Designing a nanobody against transketolase

Our target is transketolase from Pseudomonadota, possibly a single domain of it: MAAVINSMALHRGSIPYDDTFMTFSDYSRDAIRTSAFEQQRVIHVLAHDSIGLGEDGLTHRPVEHPASLRLIPNNHVWRPCDSVETAVAYLAALQRGSGPSCLVLSRQPQAPFGRDSERIEAIKRGGYVLHDVPAPDVVLIATGSEVEIAMCAAGQLAESGIGARVVSMPCVEVFRAQDAAYREAVLPAAVPRVSVEAGVTWFWKAVVGERGATVGIDTFGESAPADARGRHFGLTPAKVAEAARSLLERDYEHA

Our starting nanobody, numbered like the target in plain sequence order: QVQLVESGGALVQPGGSLRLSCAASGFTSRIINMRWYRQAPGKEREWVAGIRGYSGSTSYEDSVEGRFTISRDDARNTVYLQMNSLKPEDTAVYYCAAGVFLKDGSTAQYWGQGTQVTVSS

Backbone model:
Amino acid sequence: MAAVINSMALHRGSIPYDDTFMTFSDYSRDAIRTSAFEQQRVIHVLAHDSIGLGEDGLTHRPVEHPASLRLIPNNHVWRPCDSVETAVAYLAALQRGSGPSCLVLSRQPQAPFGRDSERIEAIKRGGYVLHDVPAPDVVLIATGSEVEIAMCAAGQLAESGIGARVVSMPCVEVFRAQDAAYREAVLPAAVPRVSVEAGVTWFWKAVVGERGATVGIDTFGESAPADARGRHFGLTPAKVAEAARSLLERDYEHA
Amino acid sequence: QVQLVESGGALVQPGGSLRLSCAASGFTSRIINMRWYRQAPGKEREWVAGIRGYSGSTSYEDSVEGRFTISRDDARNTVYLQMNSLKPEDTAVYYCAAGVFLKDGSTAQYWGQGTQVTVSS
């Protein structure tokens, strides 16, 4: 699995593989911004070592960088959850003639989720229903390695009477460019939303809305050790399930 | 204790109508969702229709959409399933389920005992 992911990352626009380097390299931001302004097809492969993967990345944690890159106009930021989404992200980036694409890749291999051909085709739309339930009470929106966390949380919620849809959103920018009917089908306005991403939560407020909730990391996490999946800082299935329950209780009290 | 009691199941001819009721008792008024399921002989239990406690929004399984209507009466803590244009394949035991908030902030799901609907000439 890792060899396939590495072979798909054959050419790096400007950034080395290391989280530490990504957090210190404002040099790459200038290049990305310039390519976005000049409308150039450039592919930037960014190694996003997990906050929880600590041997050589201990001292620096990229909590703000995915959200910061999303603020650059005309920049597509892909954070794929597995090798299937990664393959689609590369194809979309190669096909995009009007601006840069940043592929934020995990250095840890992840087993691919099972998908029918319809869901595989939907990946190119930037956001899609990975796991559905009839009449969901809540939508969990996740990217990258947090998709697995959201899937586990959906299982925990189901055990206690709450139906949760899971949306994988590897590229927010592409999803927002989809037509209104598609966006409504994936994220129904009547269903509250919870975002799950290992990073600052401010960006996701725009996606989940005023009545939604965000689960992320808004501090540098000074003293907490982390596991291989970055779950240590409150990015656990239990914490996501609790955020969903709290959101639903808040909405119930306002009804 | 929380209890759900379904009623209204009957034998009816194809093309007929029935109205099922699910009366909830022992709840506080903190219902997250209420749903109807059905289980035909030899088959798995399947979802039929649902209504959210917060918004009141409704949803339906494809084969019943346009024929069945879920509604609720909050004053009586009762959910209804109006079933029109009934077909033999609608024959099943119909179950009501509710997701609720408990006093300690956790959630739980409760089931009724079921009511038999038979559609046969």
């Amino acid at each position: 699995m890792a060899a396939v992911i590495n072979s798909m990352a054959l050419h790096r626009g400007s950034i080395p593989y290391d989280d530490t380097f990504m957090t210190f390299s404002d040099y790459s931001r200038d290049a990305i911004r310039t390519s976005a302004f000049e409308q150039q097809r450039v592919i930037h492969v960014l190694a996003h070592d997990s906050i929880g993967l600590g041997e050589d990345g201990l001292t620096h944690r990229p909590v703000e960088h995915p959200a910061s890159l999303r603020l650059i106009p005309n920049n597509h930021v892909w954070r794929p959850c597995d090798s299937v989404e990664t393959a689609v992200a590369y194809l979309a980036a190669l096909q995009r003639g009007s601006g840069p694409s940043c592929l934020v890749l995990s250095r840890q291999p992840q087993a691919p989720f099972g998908r029918d051909s319809e869901r595989i085709e939907a990946i190119k739309r930037g956001g899609y229903v990975l796991h559905d339930v009839p009449a969901p009470d809540v939508v969990l929106i996740a990217t990258g390695s947090e998709v697995e966390i959201a899937m586990c949380a959906a299982g925990q919620l189901a055990e206690s009477g709450i139906g949760a849809r899971v949306v994988s959103m590897p590229c927010v920018e592409v999803f927002r460019a989809q037509d209104a009917a598609y966006r409504e089908a994936v994220l129904p306005a009547a269903v509250p939303r919870v975002s799950v991403e290992a990073g600052v939560t401010w960006f996701w407020k725009a996606v989940v809305g005023e009545r939604g909730a965000t689960v992320g990391i808004d501090t540098f996490g000074e003293s907490a050790p982390a596991d291989a999946r970055g779950r240590h800082f409150g990015l656990t299935p239990a914490k996501v399930a609790e955020a969903a329950r709290s959101l639903l209780e808040r909405d119930y009290e306002h009804a | 204790q929380v209890q759900l009691v379904e009623s209204g199941g009957a034998l009816v001819q194809p093309g007929g109508s029935l109205r099922l009721s699910c009366a909830a008792s022992g709840f506080t008024s903190r219902i997250i969702n209420m749903r109807w399921y059905r289980q035909a002989p030899g088959k798995e239990r399947e979802w039929v229709a649902g209504i959210r406690g917060y918004s009141g929004s409704t949803s339906y399984e494809d084969s019943v959409e346009g024929r069945f209507t879920i509604s609720r009466d909050d004053a009586r803590n009762t959910v209804y399933l109006q079933m029109n244009s009934l077909k033999p394949e609608d024959t099943a035991v119909y179950y009501c389920a509710a997701g609720v908030f408990l006093k300690d902030g956790s959630t739980a799901q409760y089931w009724g005992q079921g009511t038999q609907v038979t559609v046969s000439s």

Every structure and binding outcome here is a computed prediction, and none comes from an experiment.

1. We begin with two mutations in the binder, S29M and F101K, and predicted affinity falls sharply. In the parent, meaning our best design so far, S29 in CDR1 hydrogen-bonds through its backbone to target Y252, while F101 in CDR3 lies against target L248 and E249. The variant cannot be placed reliably on the target. Losing an aromatic ring beside a leucine is a plausible cause, but the two mutations cannot be separated.

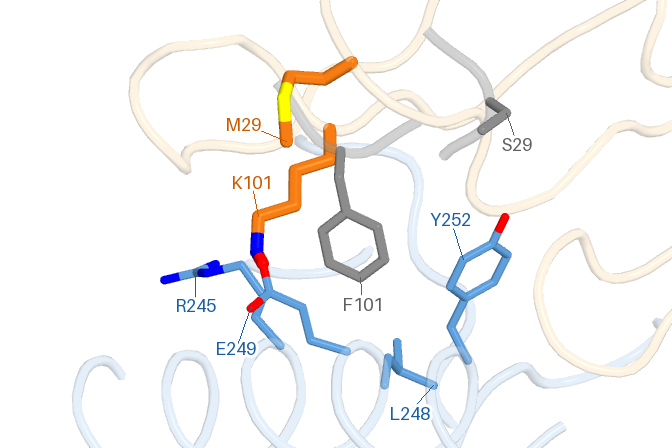
F101K and S29M near target R245, L248, E249 and Y252, with old side chains gray, new ones orange and target residues blue. Each close-up shows one of several predicted models, with close polar atoms joined by dashes; the description keeps to bonds found in a majority of the models.

2. At the same positions, S29V with F101D comes out far behind in the prediction. No dependable binding arrangement emerges. Aspartate would remove the ring that covers target L248 and bring a negative charge toward target E249, so repulsion may add to lost packing, though the valine could contribute too.

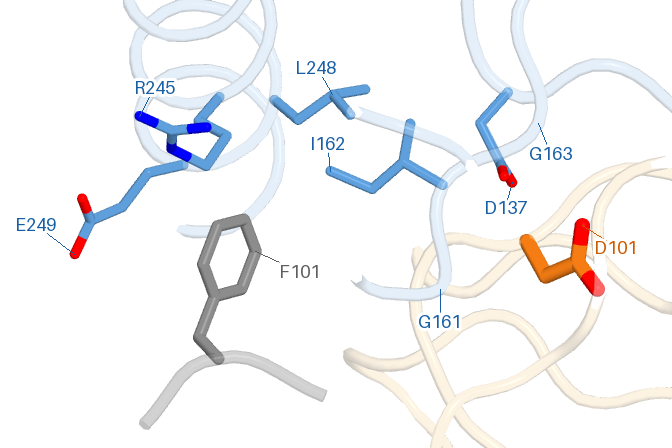
F101D laid onto the parent's pose, near target I162, R245, L248 and E249.

3. Next, I32F with D104Y is expected to reduce affinity. Binder I32 rests on target I162, and the larger phenylalanine also reaches D137 and L248. Its neighbours lose packing, however: binder R30 against target Y252, and binder N33 against target D137. Position 104 makes no lasting target contact before or after. The ring may disturb CDR1, but we cannot assign the loss to either mutation.

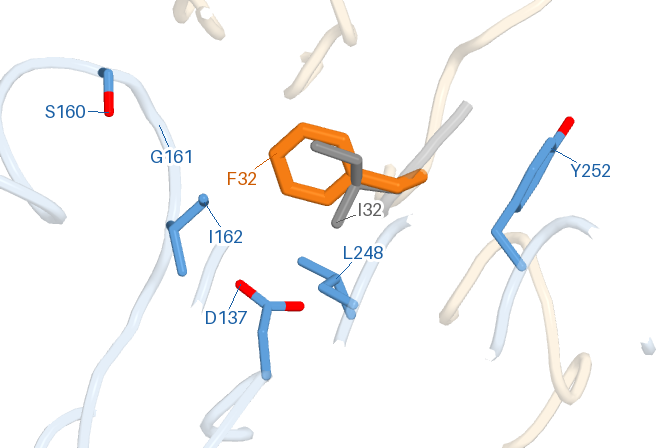
I32F among target D137, I162, L248 and Y252.

4. Now take S29F with I32L: predicted affinity drops steeply. The parent uses these positions for its backbone hydrogen bond to target Y252 and its packing on target I162, whereas the variant has no trustworthy placement. Without new contacts to inspect, the cause remains open.

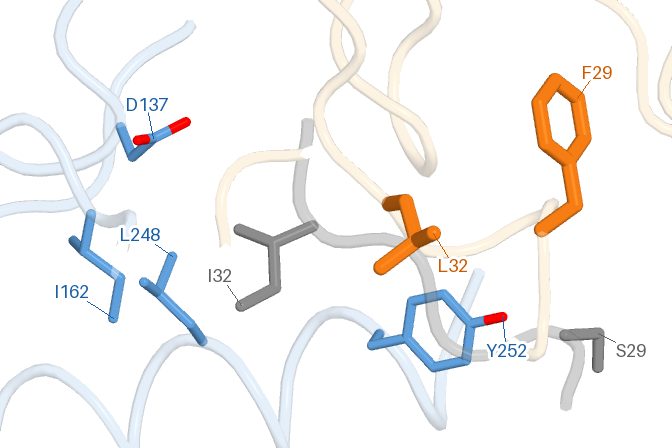
I32L and S29F laid onto the parent's pose, near target D137, I162, L248 and Y252.

5. Pairing S29G with I32F leaves predicted affinity about level, so we keep the parent. Glycine preserves the backbone hydrogen bond to target Y252, which needs no side chain. F32 spreads from target I162 onto D137 and G161, while binder N33 loses its packing on D137 and its hydrogen bond to G161. These gains and losses may roughly cancel.

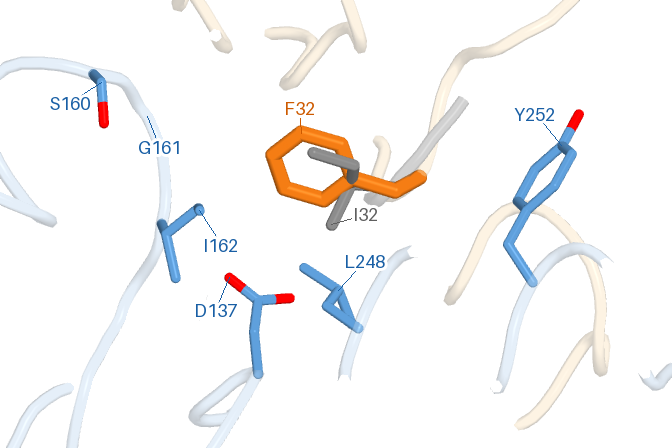
I32F beside target D137, G161 and I162.

6. With I32P alone, the variant comes out far behind in the prediction. Where isoleucine sits on target I162, we now have no convincing complex. Proline lacks a backbone NH and restricts the chain's shape, so it probably distorts CDR1 as well as shortening the hydrophobic reach.

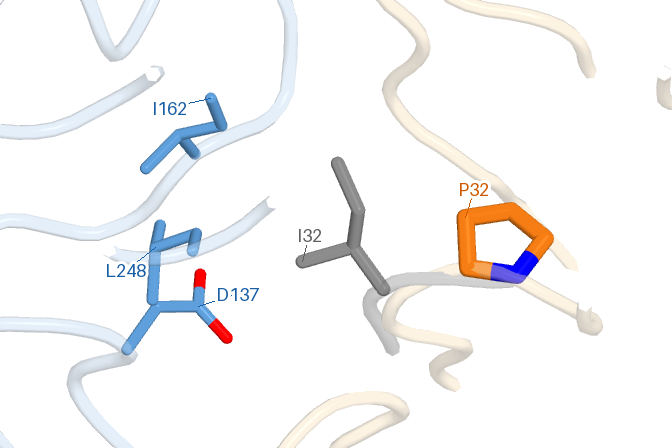
I32P near target D137, I162 and L248.

7. Together, I31V and G99P are expected to reduce affinity greatly. In the parent, I31 only brushes target Y252 and G99 only brushes target G161, yet the variant finds no reliable fit. Such light contacts hardly explain the loss; proline may force CDR3 out of a shape that glycine allows.

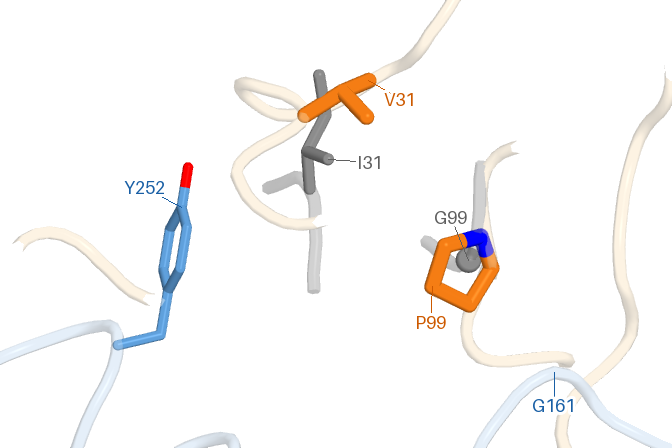
G99P and I31V laid onto the parent's pose, beside target G161 and Y252.

8. We turn to R35K, and predicted affinity falls. Binder R35 forms a salt bridge with target D137, whereas lysine merely grazes target G161. The binder shifts, and its R30 and N33 lose packing on target E249 and D137, respectively. Positive charge alone seems insufficient here: arginine's longer reach and broad, hydrogen-bonding tip probably matter.

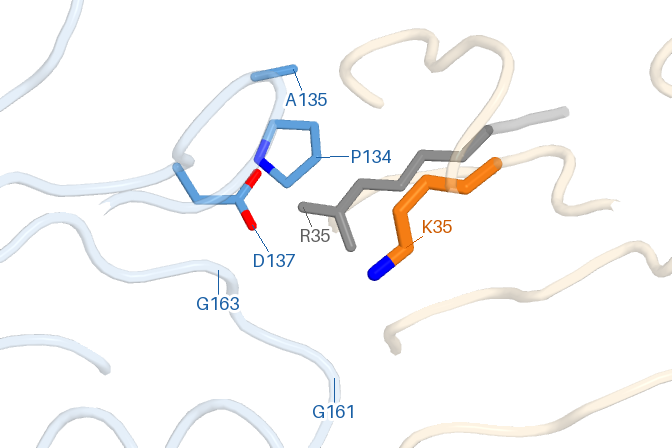
R35K near target A135, D137 and G161.

9. For N33R, predicted affinity falls a long way. The parent's asparagine lies against target D137 and hydrogen-bonds to both that residue and the backbone of target G161. With arginine, the binding position becomes uncertain. Although its charge complements D137, it is probably too long to replace this compact link.

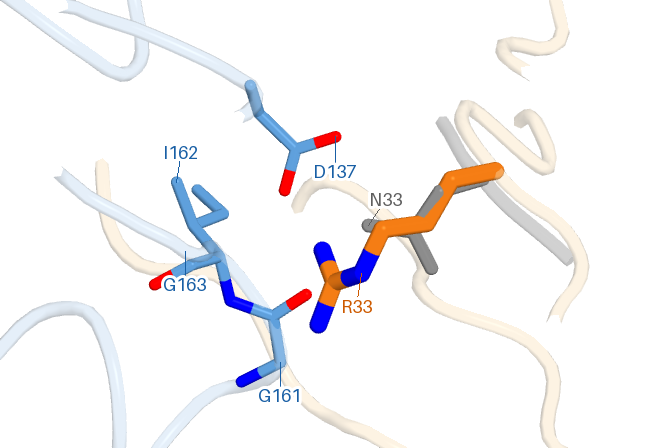
N33R laid onto the parent's pose, near target D137, G161, I162 and G163.

10. On its own, I32L comes out about even in the prediction and is not carried forward. Leucine keeps the contact with target I162 and adds L248, while binder N33 loses packing on target D137. Since leucine is tolerated, the loss in variant 4 points toward S29F, or toward the combination.

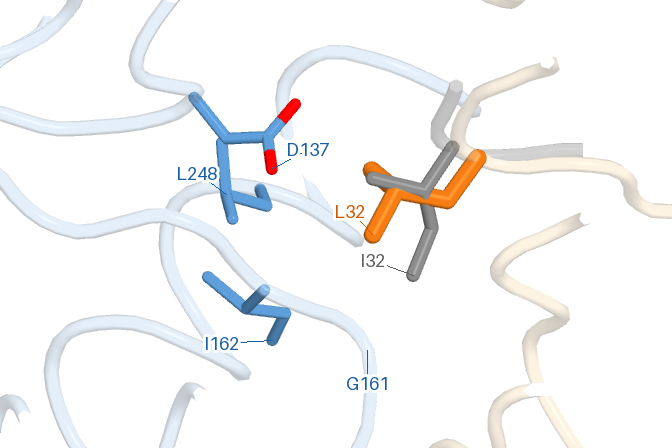
I32L beside target D137, G161, I162 and L248.

11. Moving to CDR2, R52P is expected to reduce affinity severely. The parent's arginine makes only glancing contact with target P136, D137 and V191, and the proline variant cannot be positioned with confidence. With so little direct contact to lose, a disturbed CDR2 backbone is the likelier explanation.

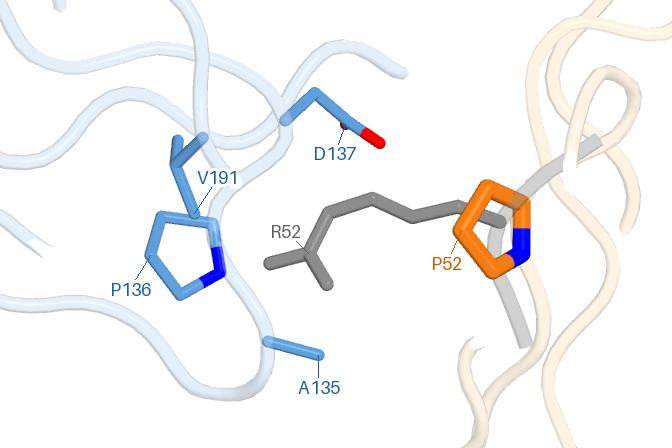
R52P near target A135, P136, D137 and V191.

12. Combining R52F with A108N puts the variant far behind in the prediction. In the parent, R52 skims the target loop around D137, and A108 shares a backbone-to-backbone hydrogen bond with target S160. The variant yields no credible arrangement. A rigid ring may fit poorly at 52, or asparagine may unsettle the backbone at 108; we cannot tell which.

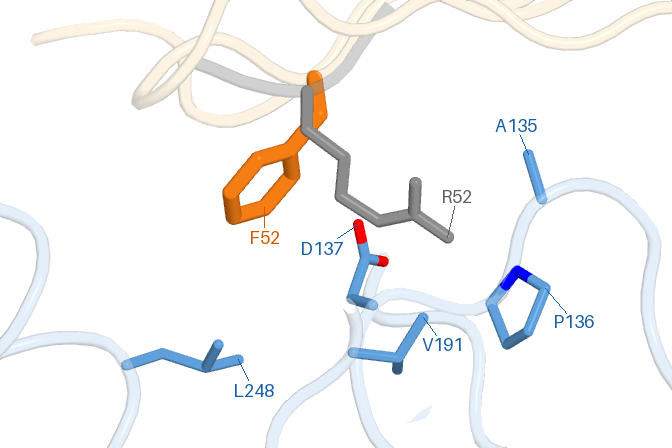
R52F near target A135, P136, D137 and V191.

13. With S57R and G99N, predicted affinity falls heavily. Binder S57 has no persistent target contact, G99 lightly touches target G161, and the variant's placement is unresolved. Asparagine may be too large for the space facing G161, although an effect of the arginine cannot be excluded.

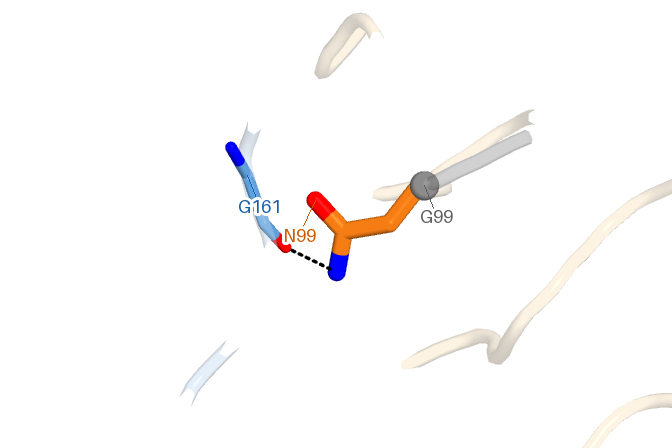
G99N beside target G161.

14. Now take R52L with G99A: predicted affinity rises, and this variant becomes the parent. Two glancing contacts turn into packing, with L52 against target D137 and A99 against target G161. Elsewhere, binder S59 and Q109 gain contacts with target A135 and S160, respectively, while binder Y54 leaves target A255 and binder T107 loses its hydrogen bond to the S160 backbone. Because glycine leaves the target backbone exposed, alanine's methyl group plausibly fills a small gap there. Still, neither mutation can take the credit alone.

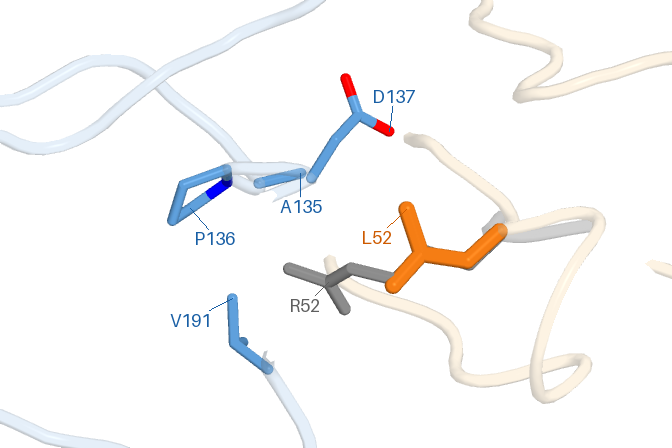
R52L near target A135, P136, D137 and V191.

15. From this parent, A99T is expected to reduce affinity drastically. Alanine sits against target G161, but with threonine no reliable complex emerges. Its branched side chain probably overfills the space. A tight limit on size and shape would also fit the earlier variants carrying proline or asparagine here.

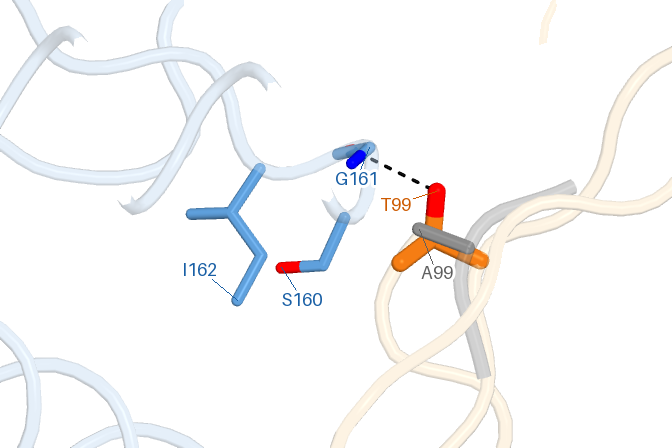
A99T beside target S160, G161 and I162.

16. With L52K, the variant comes out ahead in the prediction, and we keep the mutation. Leucine simply rests against target D137, while lysine forms a salt bridge with it and hydrogen-bonds to the backbones of target A135 and P136. Binder S29 picks up its backbone hydrogen bond to target Y252 again, though binder R30 and S59 lose packing on target E249 and A135, respectively. An ammonium group seems well suited to this cluster of oxygen atoms. Since the original arginine scarcely engages it, geometry probably matters alongside charge.

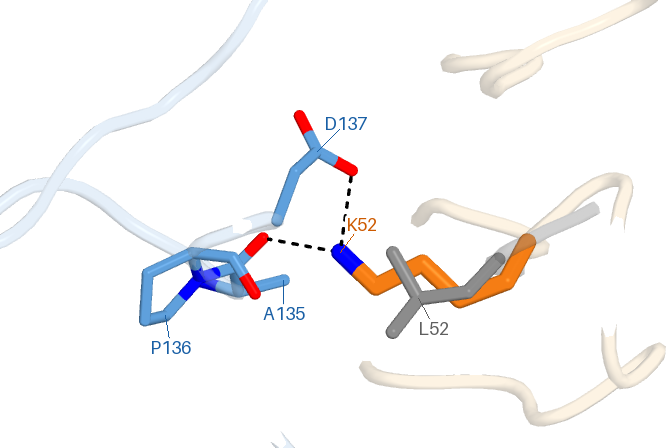
L52K beside target A135, P136 and D137.

The best design overall carries R52K and G99A relative to the start, and comes out far ahead of it in the prediction, with moderate confidence in the modelled interface. Here is its sequence: QVQLVESGGALVQPGGSLRLSCAASGFTSRIINMRWYRQAPGKEREWVAGIKGYSGSTSYEDSVEGRFTISRDDARNTVYLQMNSLKPEDTAVYYCAAAVFLKDGSTAQYWGQGTQVTVSS

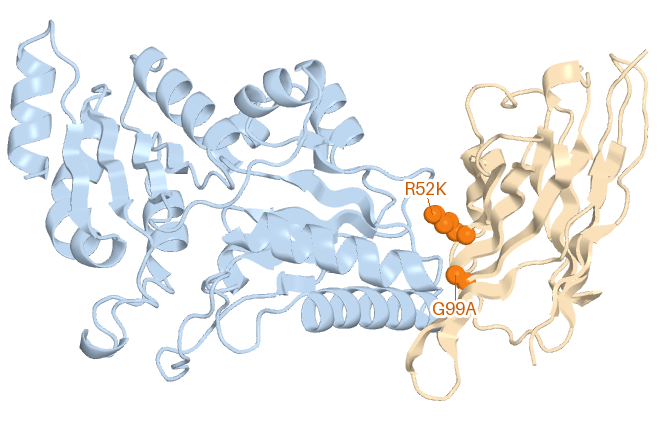
The whole final complex, with the target pale blue, the binder pale orange and the side chains of R52K and G99A as orange spheres.

So what does this target want from a binder? The predictions favor a closely fitted polar group of residues around target D137: a compact asparagine at binder position 33, arginine at 35 and lysine at 52. All three also hydrogen-bond to the target backbone. Facing target G161, they favor a very small side chain at binder position 99, with alanine in the best design.

Packing surrounds this centre. Binder position 32 suits isoleucine or leucine against target I162, binder F101 covers target L248 and E249, and framework W47 lies on target P134 and A135. The binder's S29 backbone, R30 and Y54 meet target Y252, with R30 also forming a salt bridge to target E249, while binder T107 and Q109 engage target S160. Several of these positions are never varied, so their roles rest on modelled contacts alone.

The predictions disfavor proline at binder positions 32 and 52, arginine at 33, lysine at 35 and threonine at 99. Less certainly, because the mutations come in pairs, they disfavor other larger residues at 99, a charge at 101 and hydrophobic side chains at 29. Above all, they favor side chains whose length and shape fit the site, since a matching charge or an extra contact does not by itself raise predicted affinity.